# Binder mutations at the surface of L-2,4-diaminobutyric acid acetyltransferase

The target is bacterial L-2,4-diaminobutyric acid acetyltransferase.

Target sequence: MLDLNSAYSYLLLTKYYCDTCVVAEADGKIVGFVSAFQPPRQAEVIFVWQVAVDEEFRRRRLGLNMLKHLLAREICSNCRYLELTVNPSNHAAFNLYYQLAHDLKTSCVEEECFPSRLFPGEKHEEEVMLRIGPLI

Starting minibinder: SRDRFRPARGGPFGGLTIREYISLFELLFKVAVDELKKSGASEEEVARIEAALRAQKEKNKATVRAL

In silico complex, binder last:
Amino acid sequence: MLDLNSAYSYLLLTKYYCDTCVVAEADGKIVGFVSAFQPPRQAEVIFVWQVAVDEEFRRRRLGLNMLKHLLAREICSNCRYLELTVNPSNHAAFNLYYQLAHDLKTSCVEEECFPSRLFPGEKHEEEVMLRIGPLI
Amino acid sequence: SRDRFRPARGGPFGGLTIREYISLFELLFKVAVDELKKSGASEEEVARIEAALRAQKEKNKATVRAL
Repeated sequence: MLDLNSAYSYLLLTKYYCDTCVVAEADGKIVGFVSAFQPPRQAEVIFVWQVAVDEEFRRRRLGLNMLKHLLAREICSNCRYLELTVNPSNHAAFNLYYQLAHDLKTSCVEEECFPSRLFPGEKHEEEVMLRIGPLI
Repeated sequence: SRDRFRPARGGPFGGLTIREYISLFELLFKVAVDELKKSGASEEEVARIEAALRAQKEKNKATVRAL
């Protein structure tokens, strides 16, 4: 499920990480968006924070194609793994990322990452790491 | 070309243009509302978020007219 961050976070991401974010356009509008960055301590990793796709474009495999586009960029040429976190209940995200690994002829490995107890306040589902790679 | 993907740059403020940010935030709101409806969120929560989206779209109309 997409958590809507503050507008400020999107402004910062597009300002400082513009080359690892993806904008998809159709008919003069943004219909898809990926926010991603290379963690400073893990130069061979591209971490995908959010994938947002207009529901009307879901059948065009827009999410999958945005991620493939990102991985094809020169800035990602040294990336060996694509990482993200998902809530276990988010089956659409799992399907997307397992399909990506299949298309790239590589593995998708699941690991514990952020258990529910790390999140303050109301109950929050854990975030499970998905690691796709090695990327060639 | 069918390649309509690009980096999030080109605007005068070091990211997207004002018109592009308006479009991005409308996308993000739409996706959030759609996901809340699919998750079974309460009518009250959905209505609150939809009202916020409508209010932002009205502000966006004024902003776009000024461009």

All structures and binding outcomes here are computed predictions, with no experiment behind them.

## The binder's strand and flanking loops

Does R9→P deserve priority when choosing binders to make? No, predicted binding falls, and the starting design remains the baseline. In the loop after the strand, arginine rests against target C18 and forms a salt bridge with D19, whereas proline only grazes C18. Nearby loop contacts also disappear, suggesting that proline's rigid backbone unsettles this stretch.

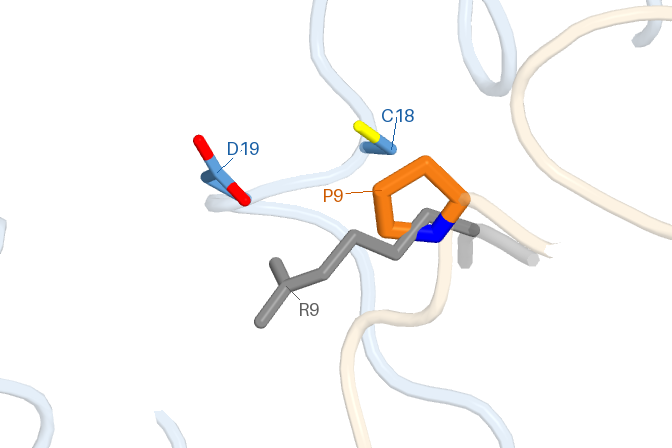
R9→P beside target C18 and D19, with the old side chain gray, the new one orange and target residues blue. Throughout, dashed lines are the polar contacts of just the one model drawn; only those that persist from model to model count as bonds in the text.

Is F5→I with R9→E expected to enhance or reduce affinity? Neither, so the baseline stays. On the strand, isoleucine keeps target N65, M66 and H69 but gives up A24 and L62. Glutamate puts a like charge near target D19, so the arginine's salt bridge appears dispensable.

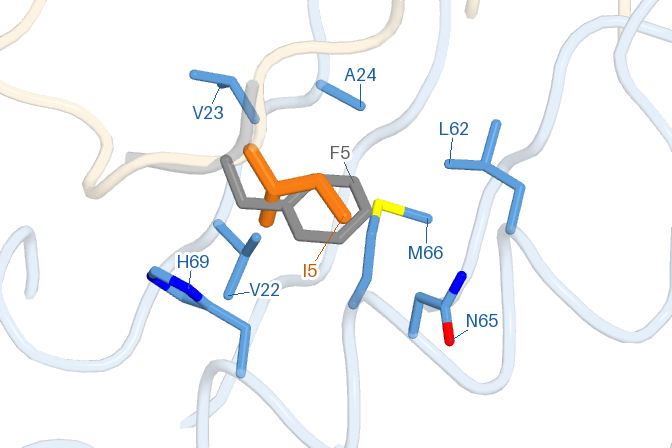
F5→I among target A24, L62, N65, M66 and H69.

With D3→V swapped in, does the binder hold the target any differently? Yes, it is predicted to hold better, and this mutant becomes the baseline. The loop aspartate has no lasting partner, while valine nestles against target A24 and F57. Covering this hydrophobic patch probably helps, as may new polar contacts from binder S1 and R4.

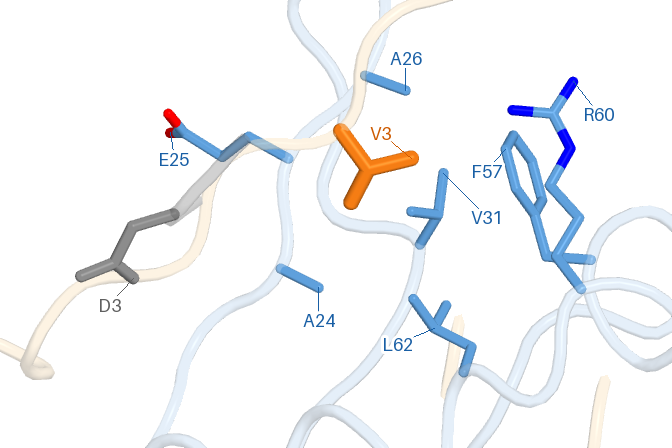
D3→V near target A24 and F57, with the old binder overlaid on the new pose.

How would you characterise F5→V with G15→K? Unfavourable: modelled binding suffers, and neither is kept. Valine reaches only M66 and H69 of the target residues that phenylalanine covers. Loop position 15 skims target T14 and K15 either way. Lost packing or lost glycine flexibility could be responsible.

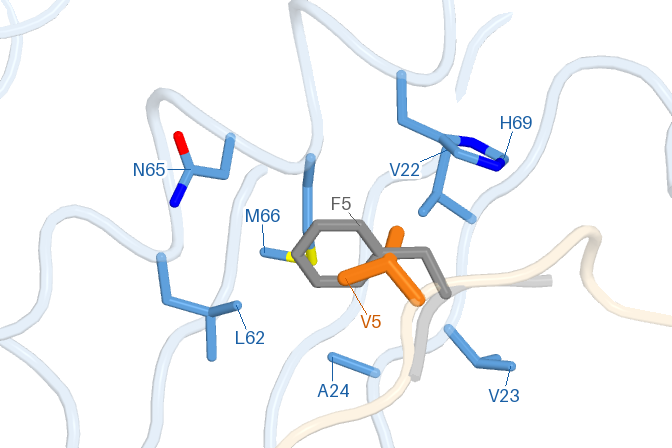
F5→V among target A24, L62, N65, M66 and H69.

## The first helix, alongside the strand and loops

Is L28→T better, worse or a tie? A predicted tie, so leucine stays. Both side chains meet target Y10 from the first helix. Binder V31 and E35 lose contacts at the target's N-terminus, perhaps offset by new packing from binder F5, L24 and F25.

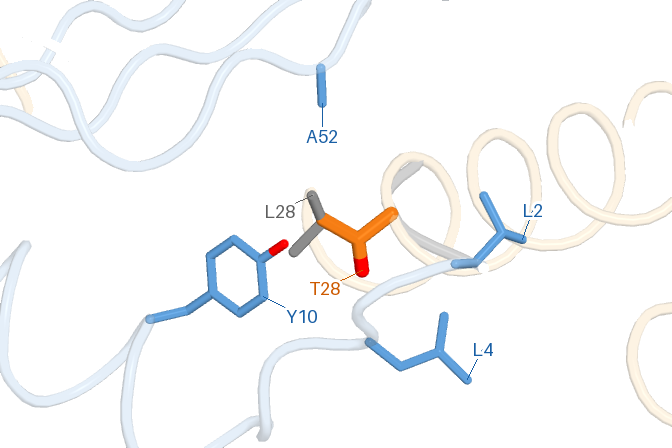
L28→T beside target L2, L4, Y10 and A52.

Should F13→H with F25→L be a priority to make? Yes, predicted binding rises, and both join the baseline. Loop position 13 loses its backbone hydrogen bond to target K15, and helix position 25 keeps target Y10 but leaves A7. Meanwhile, binder G15 gains a backbone hydrogen bond with target T14, and binder L16 settles against that threonine. The loop may seat better, though neither mutation can be credited alone.

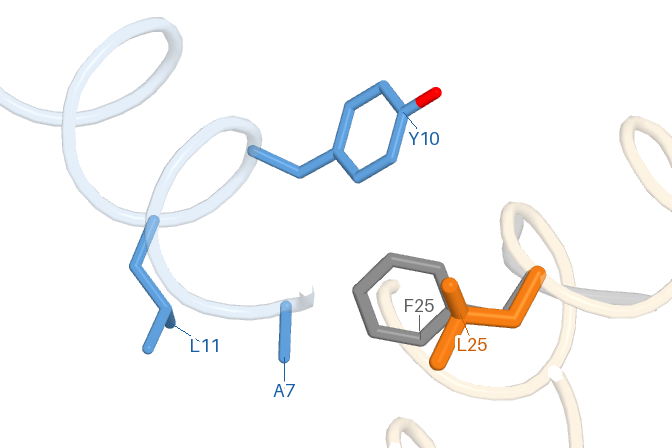
F25→L beside target A7, Y10 and L11.

Would F5→I with E35→A enhance or reduce affinity? It is expected to reduce it greatly, and the pair is dropped. Isoleucine retains phenylalanine's partners except target A24. On the helix, alanine gives up glutamate's contact with target M1 and its hydrogen bond to the L2 backbone, which may loosen the grip on the target's N-terminus.

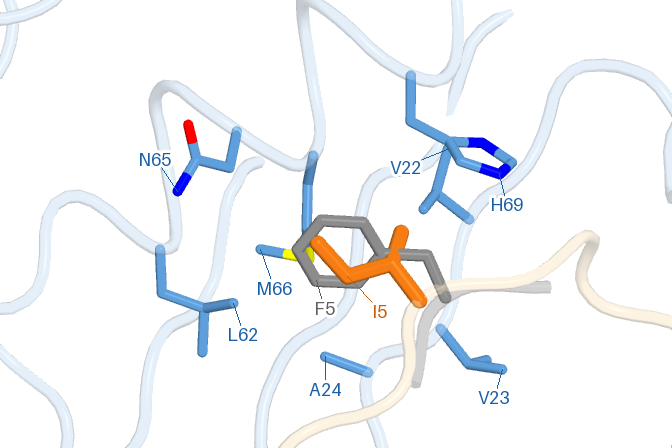
F5→I near target A24, L62, N65, M66 and H69.

Does the binder's hold change with R4→A and L27→A? Yes, it is predicted to weaken sharply, so the baseline stands. Strand position 4 keeps its backbone pairing with target E25. Helix residue L27 spans target I30, V31, G32, A52 and D54, but alanine reaches only I30. Uncovering that largely nonpolar surface is a plausible cause, although the mutations are not separated.

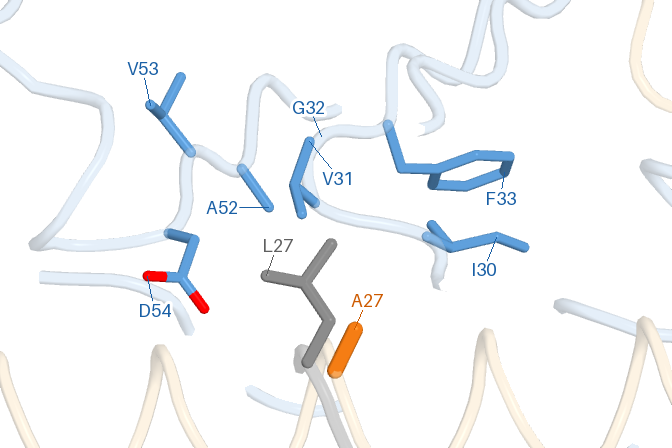
L27→A facing target I30, V31, G32, A52 and D54.

What is the effect of L16→I with L36→Y? Strongly unfavourable for computed binding, and neither is retained. Loop position 16 still touches target T14, but the bulkier tyrosine on the helix loses leucine's contact with target M1. Binder Y21 also parts from target T14, so the harm may come from either region.

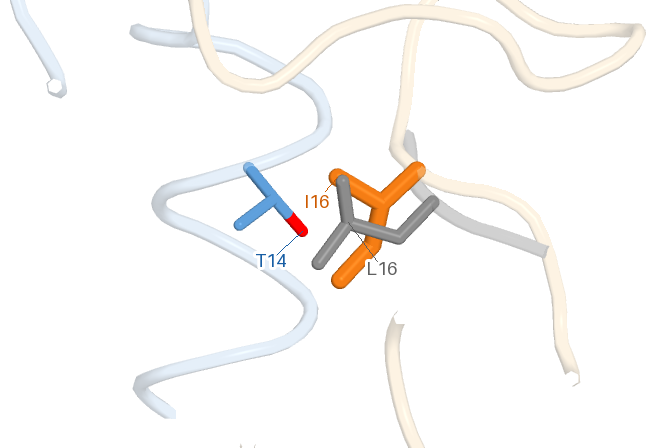
L16→I next to target T14.

Does F5→T with E35→A rate as better, worse or a tie? Far worse in the prediction, leaving the baseline as it is. Threonine touches target A24 and hydrogen-bonds to H69 but abandons L62, N65 and M66. Alanine again releases target M1 and L2. A small polar residue probably covers the strand's docking site poorly, though its share of the loss is unknown.

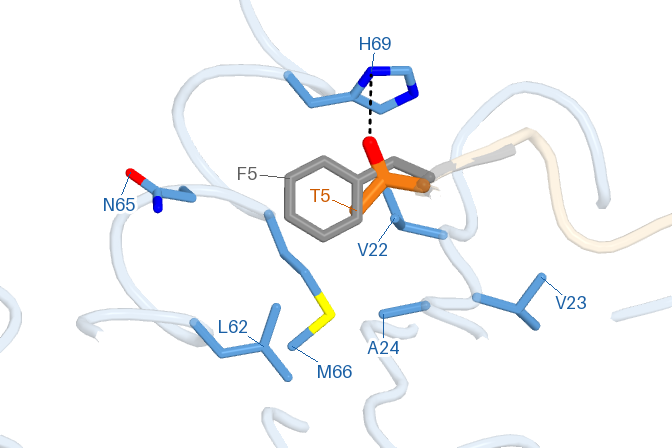
F5→T among target A24, L62, N65, M66 and H69.

Is Y21→V worth prioritizing? No, predicted binding drops steeply, and tyrosine stays. From the helix, tyrosine lies against target L11 and T14 and hydrogen-bonds to T14. Valine meets target A7, Y10 and L11 instead, while binder G15 and S23 lose their hydrogen bonds to the target. Tyrosine's reach and hydroxyl may help position both helix and loop.

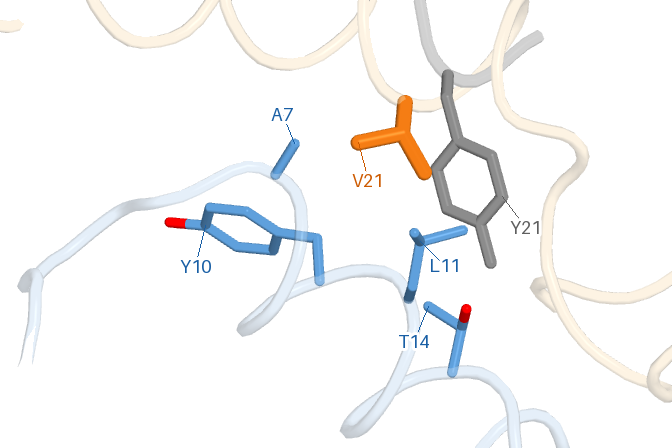
Y21→V beside target A7, Y10, L11 and T14.

Should P7→E with Y21→F enhance or reduce affinity? A reduction is expected, so both are set aside. Strand position 7 contacts target R73 either way. Phenylalanine lacks the hydroxyl and, like valine, trades target T14 for A7 and Y10. This supports a role for the hydrogen bond, though replacing proline may also matter.

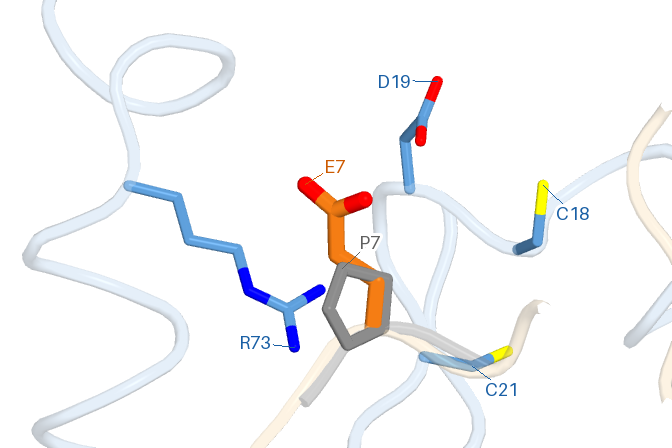
P7→E near target C18, D19, C21 and R73.

## The edges of the interface

If R2→F and I49→R are swapped in, is the hold any different? Yes, the modelled hold improves, and both enter the baseline. Before and after, loop position 2 only brushes target E25 and A26, and position 49 in the second helix scarcely reaches target M1. The contacts do not explain the gain.

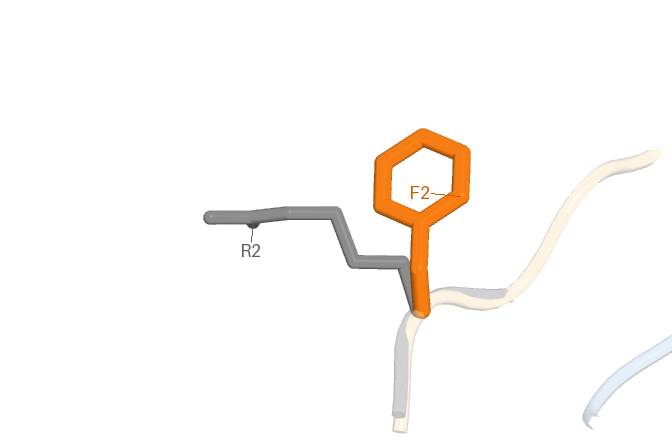
R2→F, with no target residue close enough to be drawn.

## Side chains along the first helix and strand

How does S23→M with E35→D affect binding? The predicted effect is neutral, and the baseline is unchanged. On the helix, methionine exchanges serine's hydrogen bond to the target I30 backbone for packing that extends to K29. Aspartate preserves glutamate's contacts with target M1 and L2, suggesting that a shorter acid can serve here.

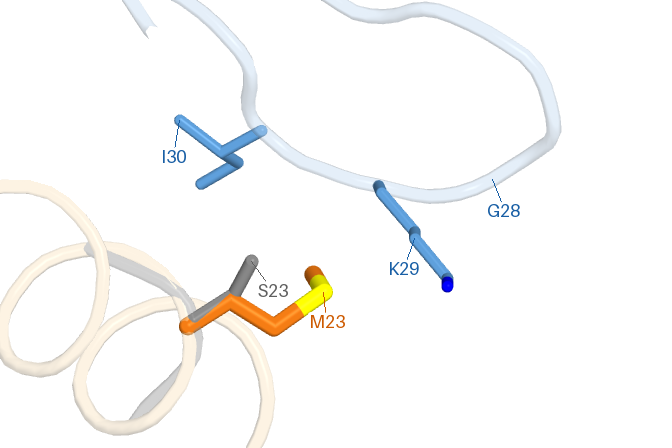
S23→M beside target G28, K29 and I30.

Is F5→I alone better, worse or a tie? A computed tie, so phenylalanine stays. Isoleucine loses target A24 but still covers L62, N65, M66 and H69, so an aromatic ring seems unnecessary. This points toward E35→A in the earlier loss with F5→I, although the baseline has since changed.

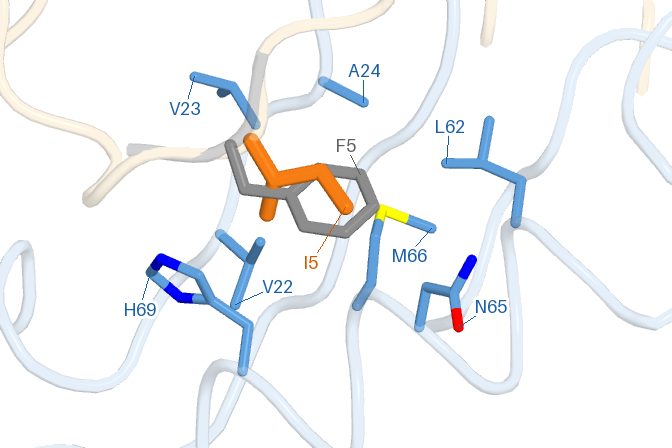
F5→I facing target A24, L62, N65, M66 and H69.

Is there reason to prioritize V3→Y with F5→I? Not particularly: predicted binding is about the same, and neither is adopted. Tyrosine keeps target F57, trades A24 for R60 and L62, and hydrogen-bonds to N65 and the R60 backbone. Isoleucine again loses target A24. The new hydrogen bonds may merely repay the cost of removing polar groups from water.

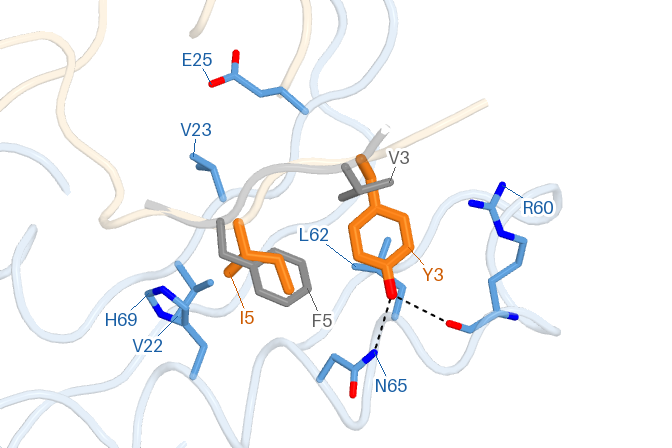
V3→Y and F5→I near target R60, L62, N65 and H69.

Is R4→K expected to enhance or reduce affinity? Neither, and arginine remains. Lysine keeps the strand's backbone hydrogen bond with target E25 but loses the salt bridge, which therefore seems to contribute little.

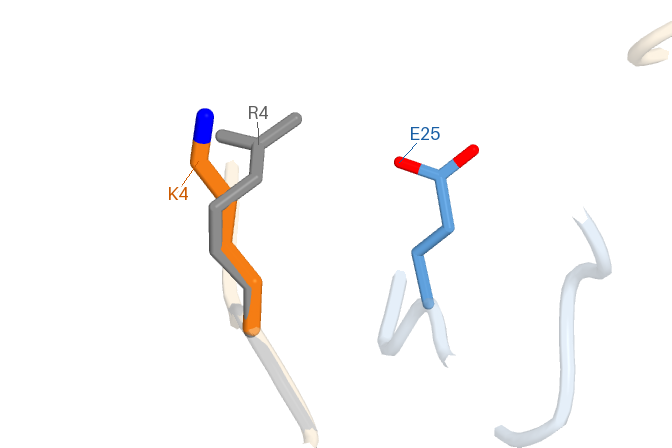
R4→K next to target E25.

## The whole interface

The best design carries R2→F, D3→V, F13→H, F25→L and I49→R. It is predicted to bind far better than the start, with a confidently modelled interface.

Final sequence: SFVRFRPARGGPHGGLTIREYISLLELLFKVAVDELKKSGASEEEVARREAALRAQKEKNKATVRAL

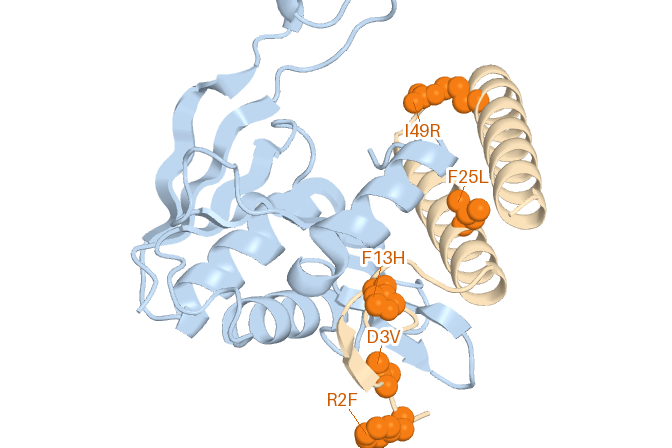
The final complex, with the target pale blue, the binder pale orange and side chains that differ from the start as orange spheres.

The predictions favor a binder strand that pairs through its backbone with target V23 and E25. Binder position 3 suits valine or tyrosine against target F57, and position 5 suits a sizeable hydrophobe such as phenylalanine or isoleucine. The salt bridges from binder R4 and R9 appear optional.

On the first helix, the clearest preference is for Y21, hydrogen-bonded to target T14. Paired mutations also point to leucines at binder positions 25 and 27, and an acid at 35 facing the target's N-terminus. Binder H13, F2 and R49 come from favorable pairs, but their individual roles are unresolved.

The predictions argue against aspartate at binder position 3, proline at 9 and valine at 21. With less certainty about the individual cause, they also disfavor valine or threonine at 5, phenylalanine at 21, alanine at 27 or 35, and L16→I combined with L36→Y.